Biochemist: Which surface of the target does this antibody Fv cover? The target is a bacterial protein containing a cold-shock domain.

Target sequence: MKGKVKWFDSKKGYGFITGEDGNDVFVHFSAIQMDGYKKLEEDQDVEFEVVKGDKGPQASKVRPL

Starting antibody: VH: QVQLVQSGAEVKKPGASVKVSCKASGYTLTNYAIHWVRQAPGQGLEWMGYIFIIYDATSYHQNFKDRVTMTRDTSISTAYMELSRLRSDDTAVYYCARTYVQKSSSARMDIWGQGTTVTVSS VL: DIVMSQSPSSLSASVGDRVTITCKSSQSLYLKVANKNFLAWYQQKPGKSPKLLIYWADKLESGVPDRFSGSGSGTDFTLTISSLQPEDFATYYCQQSYKEPTFGQGTKLEIK

Here is the predicted structure of the unmutated complex.
């Protein structure tokens, strides 16, 4: 699904993406598919999947658009 | 039915800290984010930050980030907000409010605690 | 921060009146990918906590009377009470959640 990064704290390594359904989804930096230092910027358009993690739903395969 | 029950009123001196509790009635605190919002006497609502319970993930408003800590204890379905280095303009009613993490996003604070009055006076 | 400006700051009205309160944001609250405006309305009575009325600009919260309605998009939003009831005298706040939440300064609705 597509979404937009609501916020991402590069020091803490996590943030939230707002998806096509209007819900906020937790994203950990390890889910980001990019070269170099893994981080996201506020308002960045992304493509991602929602998976059930050990703690609940979270973003997976997050790719900047 | 989910209710949020907050700890009682507090009177503090400048420089002290206060820790307000917010206990969920119901069995799934982990499905929510808990926001903290304050209201000074005769003033509007001011958002302080939130904690996403299951991730222990916090975001604090810039005005409070150096003085506020938001925590939770899932074993007793309770969230906490601690504000340090209190000053007289921290006198306000402090509210906790929830949003359901998996649906209806942070646009929807649907249940609010009753509020906790914190008075800071010398 | 996204600044939320409400108008009017206060108004007096009679039971049965149609009341309109406006809210203007310093930037758009419309998220294209979701096709939603991230704007909510709350009612607060003296000594009580806020109560959610409207979310996503125009969605009525369950249990809220249908005399309350929300409209608008982008930067301009309206709360309407179609026929004012005695229990509707309160202060009303708009709130955005496009980014970190911010509230309007409030609109106090008083009995005439």
């Amino acid at each position: 699904m597509k979404g937009k990064v609501k916020w991402f704290d590069s020091k803490k390594g996590y943030g939230f993406i707002t998806g096509e359904d209007g819900n906020d989804v937790f994203v950990h930096f390890s889910a980001i598919q990019m070269d170099g230092y893994k981080k996201l910027e506020e308002d960045q358009d992304v493509e991602f999947e929602v998976v059930k993690g050990d703690k609940g739903p979270q973003a997976s395969k997050v790719r900047p658009l | 039915q989910v209710q949020l029950v907050q700890s009682g009123a507090e009177v503090k001196k400048p420089g002290a800290s206060v820790k307000v509790s917010c206990k969920a009635s119901g069995y799934t605190l982990t499905n929510y984010a808990i926001h903290w919002v304050r209201q000074a006497p005769g003033q509007g609502l001011e958002w302080m930050g939130y904690i996403f319970i299951i991730y222990d993930a916090t975001s604090y408003h810039q005005n409070f980030k150096d003085r506020v800590t938001m925590t939770r204890d899932t074993s007793i379905s309770t969230a906490y907000m601690e504000l340090s280095r209190l000053r007289s303009d921290d006198t306000a009613v402090y509210y906790c409010a929830r949003t359901y993490v998996q649906k209806s996003s942070s646009a929807r604070m649907d249940i609010w605690g009753q509020g906790t009055t914190v008075t800071v006076s010398s | 921060d996204i600044v939320m400006s409400q108008s009017p700051s206060s108004l007096s009205a009679s039971v049965g009146d149609r009341v309109t309160i406006t809210c203007k944001s310093s930037q758009s609250l419309y998220l294209k990918v979701a096709n939603k405006n991230f704007l909510a309305w709350y009612q607060q009575k003296p000594g009580k906590s806020p109560k959610l009325l409207i979310y996503w600009a125009d969605k009525l919260e369950s249990g809220v009377p249908d005399r309350f309605s929300g409209s608008g998009s982008g930067t301009d939003f309206t709360l309407t009470i179609s026929s004012l009831q005695p229990e509707d005298f309160a202060t009303y706040y708009c709130q955005q959640s496009y980014k970190e939440p911010t509230f309007g300064q409030g609109t106090k609705l008083e009995i005439k």

Structural biologist: It covers a face of beta strands and their adjoining loops. Heavy CDR2 lies over Trp7, Tyr14, Phe16 and Phe26, heavy CDR3 reaches Asn23 and Asp24, and the light chain gathers around Thr18, Glu20 and Gly22. Antibody residues are marked heavy or light, all others are the target's, and numbering is sequential along each chain. All structures and binding effects here come from computed complexes and their interface scores, not measurements.

Biochemist: What does light S97E do? The serine's backbone hydrogen-bonds to Lys6.

Structural biologist: It is predicted to be neutral, so the parent sequence, our best so far, stands. Glutamate forms a salt bridge with Lys6, but repulsion from nearby Asp24 may cancel the benefit.

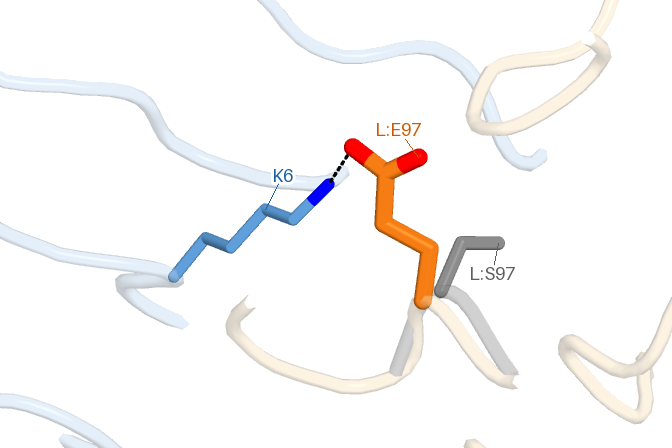
Light S97E beside Lys6, with the old side chain gray, the new one orange and the target blue. The close-ups each come from a single predicted structure, whose polar contacts are dashed; the text follows the consensus of the predictions, so the two can differ.

Biochemist: Heavy Tyr55 rests against Phe26 and Lys55 and hydrogen-bonds to the Pro57 backbone. What about Y55V?

Structural biologist: The mutant is comparable by the score, and tyrosine stays. Valine loses the bond but still meets Phe26 and Lys55, which may be enough.

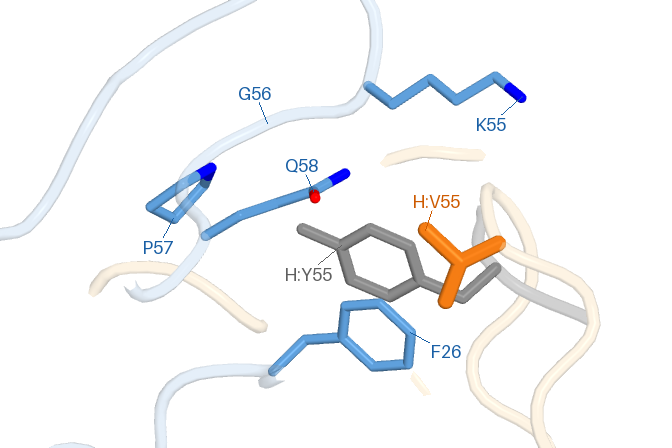
Heavy Y55V near Phe26, Lys55 and Pro57.

Biochemist: And heavy T58W? Threonine hydrogen-bonds to Lys12 and, through its backbone, Tyr14.

Structural biologist: This swap is predicted to improve binding and joins the parent sequence. Tryptophan lies against Lys12 and bonds to it through its backbone, while heavy Tyr55 gains contact with Phe16. The broad ring probably suits lysine's hydrocarbon stem.

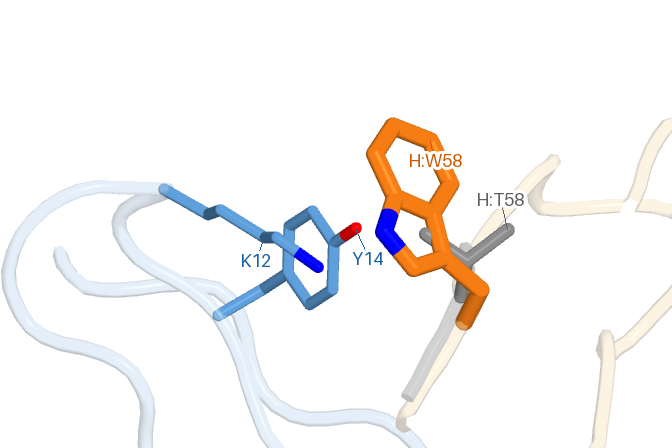
Heavy T58W with Lys12 and Tyr14.

Biochemist: Heavy Ser106 now hydrogen-bonds to Lys6 and Asp24. How does S106N fare?

Structural biologist: Predicted binding hardly moves, so serine remains. Asparagine keeps only the Asp24 contacts, suggesting this bond to Lys6 is dispensable.

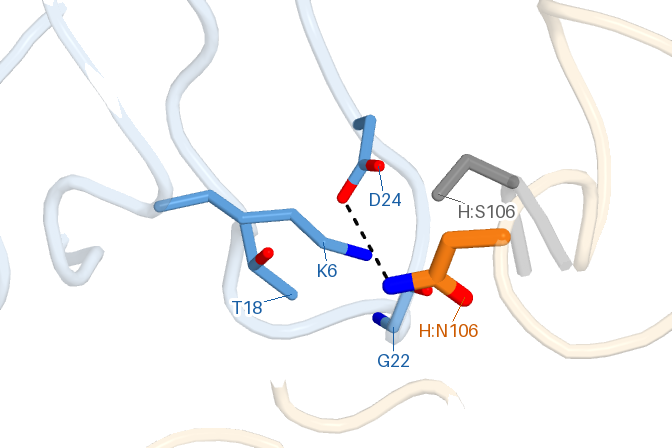
Heavy S106N near Lys6 and Asp24.

Biochemist: What of light F38Y, where the ring touches Thr18 and Gly22?

Structural biologist: It is predicted to be neutral and is set aside. Tyrosine only grazes both residues, and a few neighboring contacts disappear, apparently at little cost.

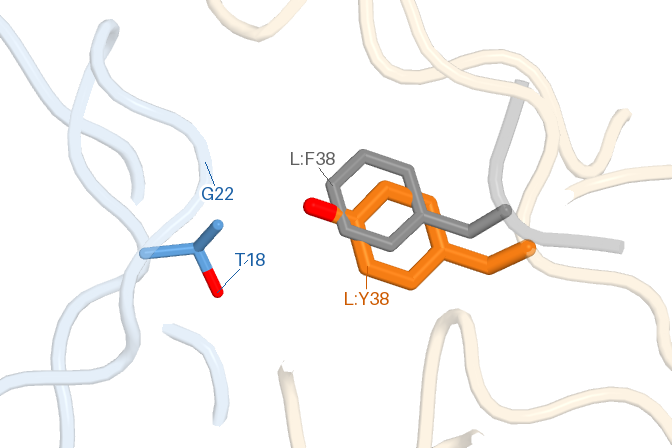
Light F38Y beside Thr18 and Gly22.

Biochemist: Heavy Ile54 leans on Lys55. Does I54L matter?

Structural biologist: The two are about level by the score, so isoleucine stays. Leucine makes the same contact, which seems to tolerate either branching pattern.

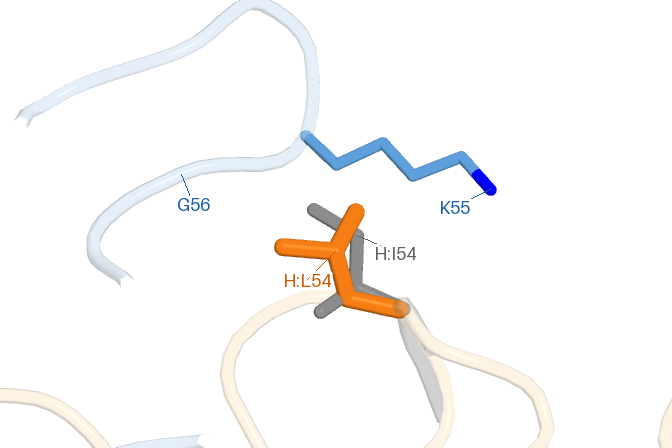
Heavy I54L with Lys55 and Gly56.

Biochemist: Light Val33 sits against Lys2, Gly3 and Glu20. What happens with V33K?

Structural biologist: It is predicted to impair binding and is dropped. Lysine keeps those contacts and reaches Asp45, but heavy Gln102 loses a backbone hydrogen bond to Asn23. Positive charge beside Lys2 may also be unwelcome.

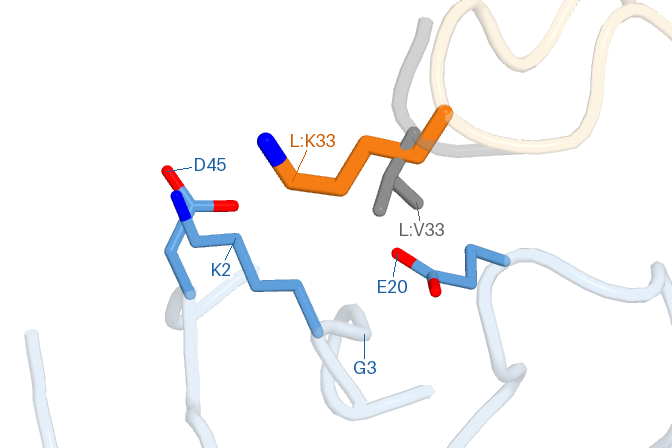
Light V33K among Lys2, Gly3, Glu20 and Asp45.

Biochemist: How about heavy F52Y + light W56Y? The old rings touch Phe16 and Gly22, respectively.

Structural biologist: The mutant is superior by the score, and both swaps carry forward. Heavy Tyr52 stays against Phe16, light Tyr56 hydrogen-bonds to the Gly22 backbone, and heavy Tyr55 trades Phe16 for contact with Gly56 and a bond to its backbone. The new bonds may help, but this pair alone cannot show which swap matters.

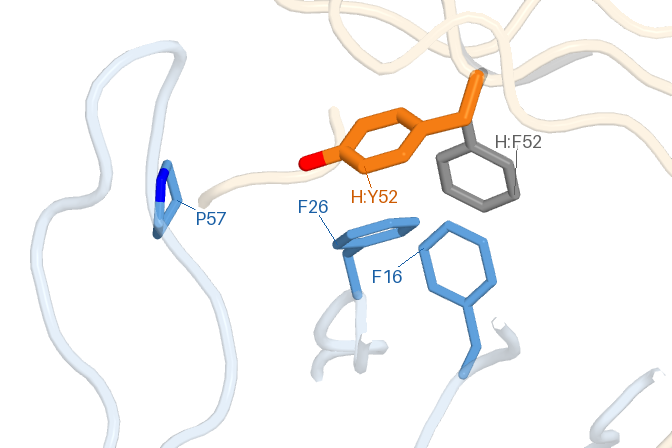
Heavy F52Y near Phe16, Phe26 and Pro57.

Biochemist: And light V33R, with valine now touching Lys2 and Gly3?

Structural biologist: Arginine is predicted to be deleterious, so valine stays. It forms a salt bridge with Asp45 but brings its charge close to Lys2. Together, the two mutants suggest that long, positive side chains fit poorly here.

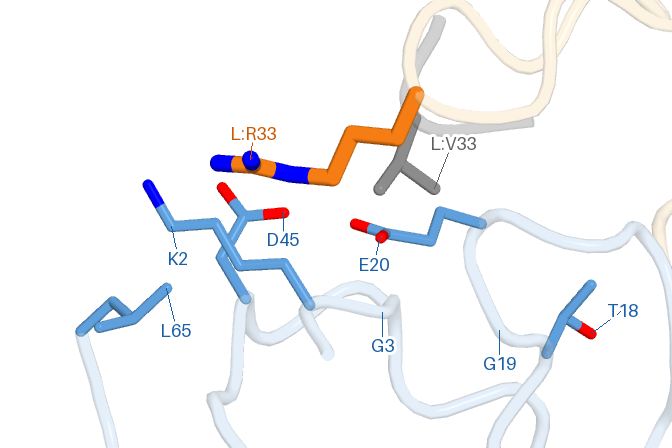
Light V33R with Lys2, Gly3, Glu20 and Asp45.

Biochemist: Heavy Trp58 lies along Lys12, its backbone now bonding to Lys12 and Tyr14. What does W58E do?

Structural biologist: It is predicted to diminish binding sharply and is discarded. Glutamate gains a salt bridge to Lys12 but loses the packing and backbone bonds. A charge pair, which must compete with water, probably cannot replace them.

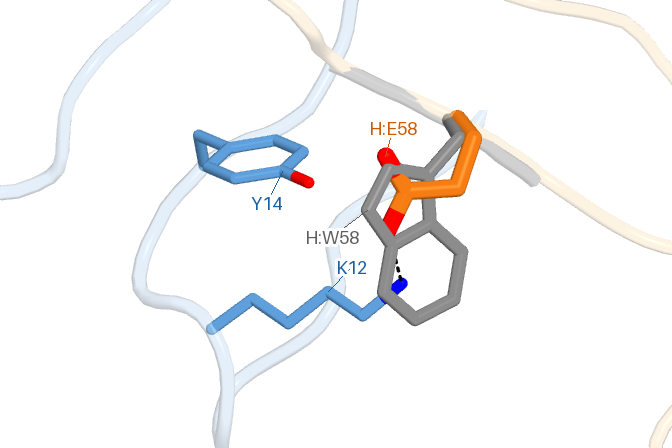
Heavy W58E beside Lys12 and Tyr14.

Biochemist: Light Ala34 touches Glu20. What about A34V?

Structural biologist: That mutant is inferior by the score, so alanine remains. Valine also reaches Gly22, but light Lys36, light Phe38 and light Tyr56 all lose their contacts there. Its bulk may displace them.

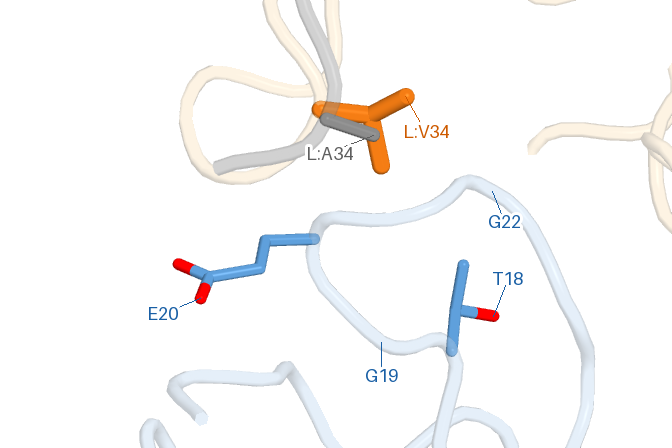
Light A34V near Glu20 and Gly22.

Biochemist: Suppose light Tyr56, bonded to the Gly22 backbone, reverts through Y56W?

Structural biologist: The reversal is predicted to be neutral, and tyrosine is retained. Tryptophan rests on Gly22 without the bond. This suggests heavy F52Y supplies most of the earlier pair's gain.

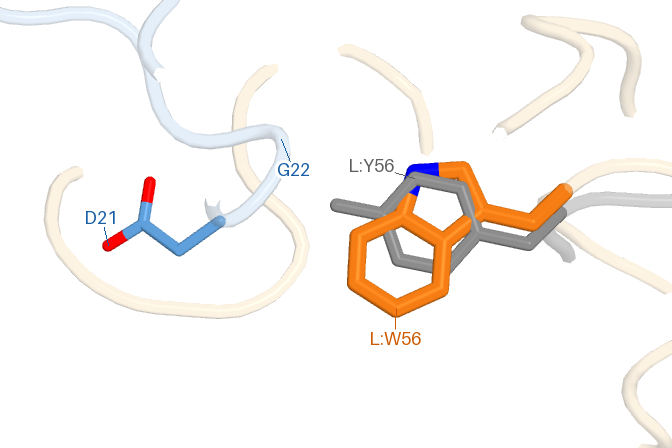
Light Y56W with Asp21 and Gly22.

Biochemist: And heavy S104I? The serine's backbone hydrogen-bonds to Asn23.

Structural biologist: It is predicted to impair binding and is left out. Isoleucine engages Asp24 instead and its loop neighbors gain contacts, but packing on Gly56, Phe26 and Gly22 is lost elsewhere. The larger side chain may shift how the antibody sits.

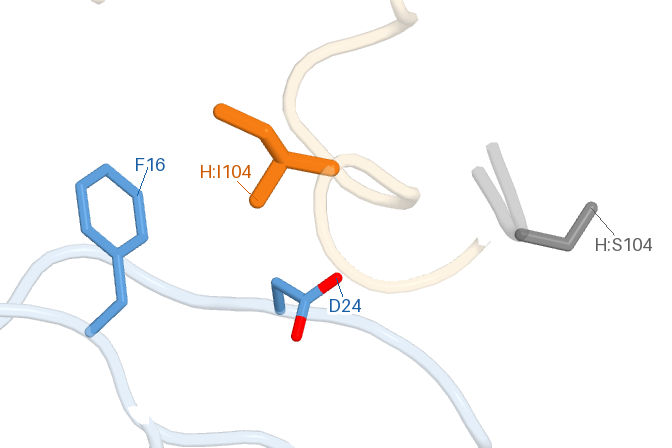
Heavy S104I near Phe16 and Asp24, with the old antibody overlaid on the new pose.

Biochemist: What about heavy S106K + light K36H? Serine now bonds to the Gly22 backbone, and the original lysine touches Gly22.

Structural biologist: Together they are predicted to diminish binding, and neither is kept. Heavy Lys106 merely brushes Asn23, while light His36 finds no lasting partner. Losing the hold on Gly22 is a plausible cause, though the swaps' effects cannot be separated.

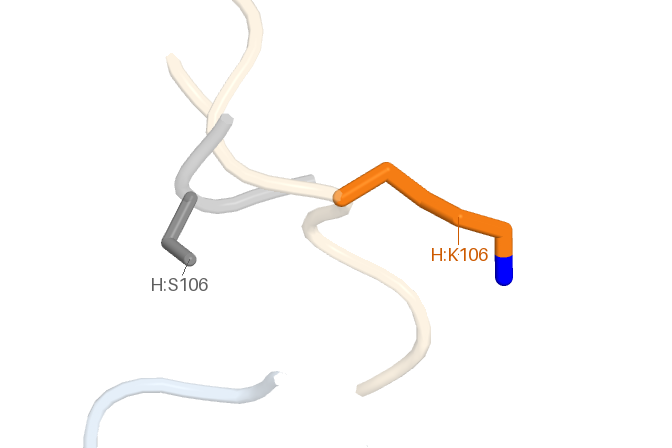
Heavy S106K, with the old antibody overlaid on the new pose.

Biochemist: Take heavy Y52F+W58E. Tyrosine touches Phe16, and tryptophan engages Lys12 and Tyr14.

Structural biologist: This mutant is far inferior by the score, so the parent sequence stands. Phenylalanine still meets Phe16, while glutamate again has only its Lys12 salt bridge. Heavy W58E alone carries a large predicted penalty, so it probably dominates.

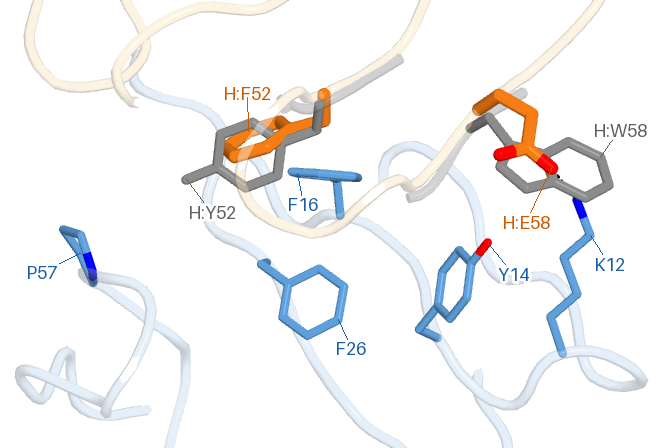
Heavy Y52F+W58E with Lys12, Tyr14, Phe16 and Phe26.

Biochemist: Heavy Ala107 has no consistent contact with the target. What does A107Q do?

Structural biologist: It is predicted to boost binding and enters the parent sequence. Glutamine hydrogen-bonds to Lys6, Asp24 and the Gly22 backbone, while heavy Ser106 gains Asn23 and heavy Tyr55 gains Gln58. An amide that both donates and accepts hydrogen bonds likely suits this patch of mixed charge.

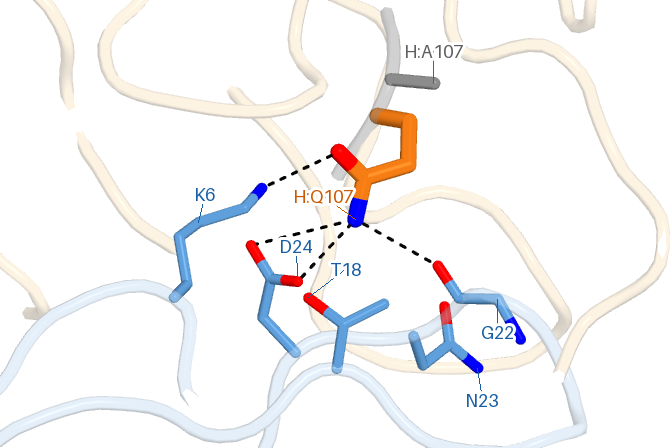
Heavy A107Q among Lys6, Gly22, Asn23 and Asp24.

Biochemist: And heavy K103Q + light Y56K? The original lysine skims Asn23, and tyrosine bonds to the Gly22 backbone.

Structural biologist: The pair is predicted to be strongly deleterious and is rejected. Heavy Gln103 bonds to Asn23 through its backbone, but light Lys56 scarcely reaches Gly22 or Asn23, and several heavy-chain contacts fall away. Losing the aromatic ring may matter, although neither swap appears alone.

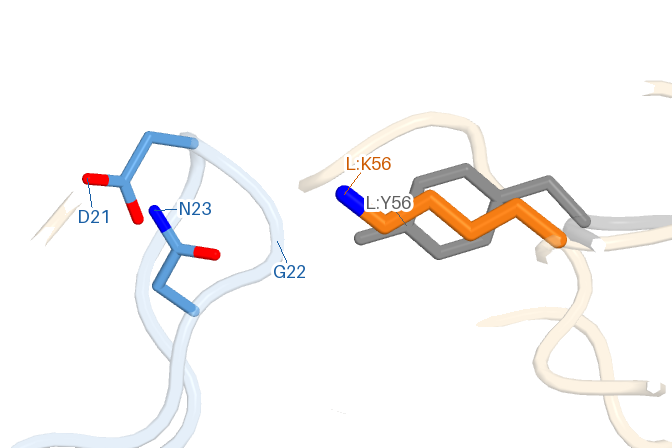
Light Y56K near Asp21, Gly22 and Asn23.

Biochemist: Which design comes out best overall?

Structural biologist: The one with heavy F52Y+T58W+A107Q and light W56Y. It is far superior to the start by the score, and its interface is predicted with confidence.

Final antibody: VH: QVQLVQSGAEVKKPGASVKVSCKASGYTLTNYAIHWVRQAPGQGLEWMGYIYIIYDAWSYHQNFKDRVTMTRDTSISTAYMELSRLRSDDTAVYYCARTYVQKSSSQRMDIWGQGTTVTVSS VL: DIVMSQSPSSLSASVGDRVTITCKSSQSLYLKVANKNFLAWYQQKPGKSPKLLIYYADKLESGVPDRFSGSGSGTDFTLTISSLQPEDFATYYCQQSYKEPTFGQGTKLEIK

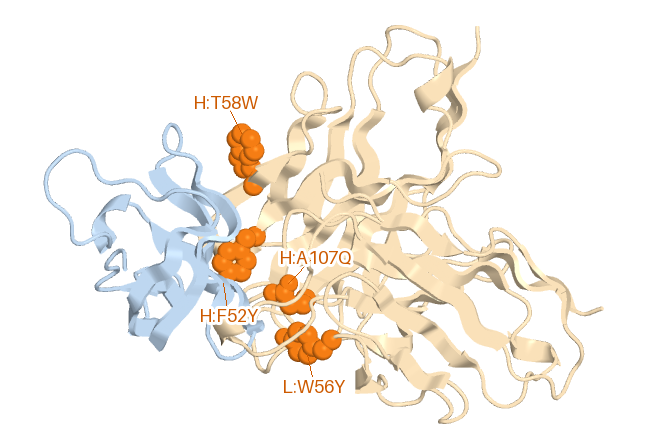
The whole final complex, with the target pale blue, the antibody pale orange and the changed side chains as orange spheres.

Biochemist: So what does this target want from a binder?

Structural biologist: The predictions favor an aromatic heavy CDR2: heavy Tyr50 and heavy Tyr52 across Trp7, Phe16 and Phe26, and especially heavy Trp58 against Lys12. They also favor a polar heavy CDR3, with serines at heavy 104 and 106 near Asn23, and heavy Gln107 linking Lys6, Gly22 and Asp24. The preferred light chain has compact residues at 33 and 34 and either tyrosine or tryptophan at 56. Heavy 54 accepts leucine, and heavy 55 accepts valine.

They argue against glutamate at heavy 58, positive charge at light 33, and added branched bulk at light 34 or heavy 104. No mutant whose new side chain makes a salt bridge improves predicted binding, so ring packing and well-placed hydrogen bonds look more promising here than charge pairing.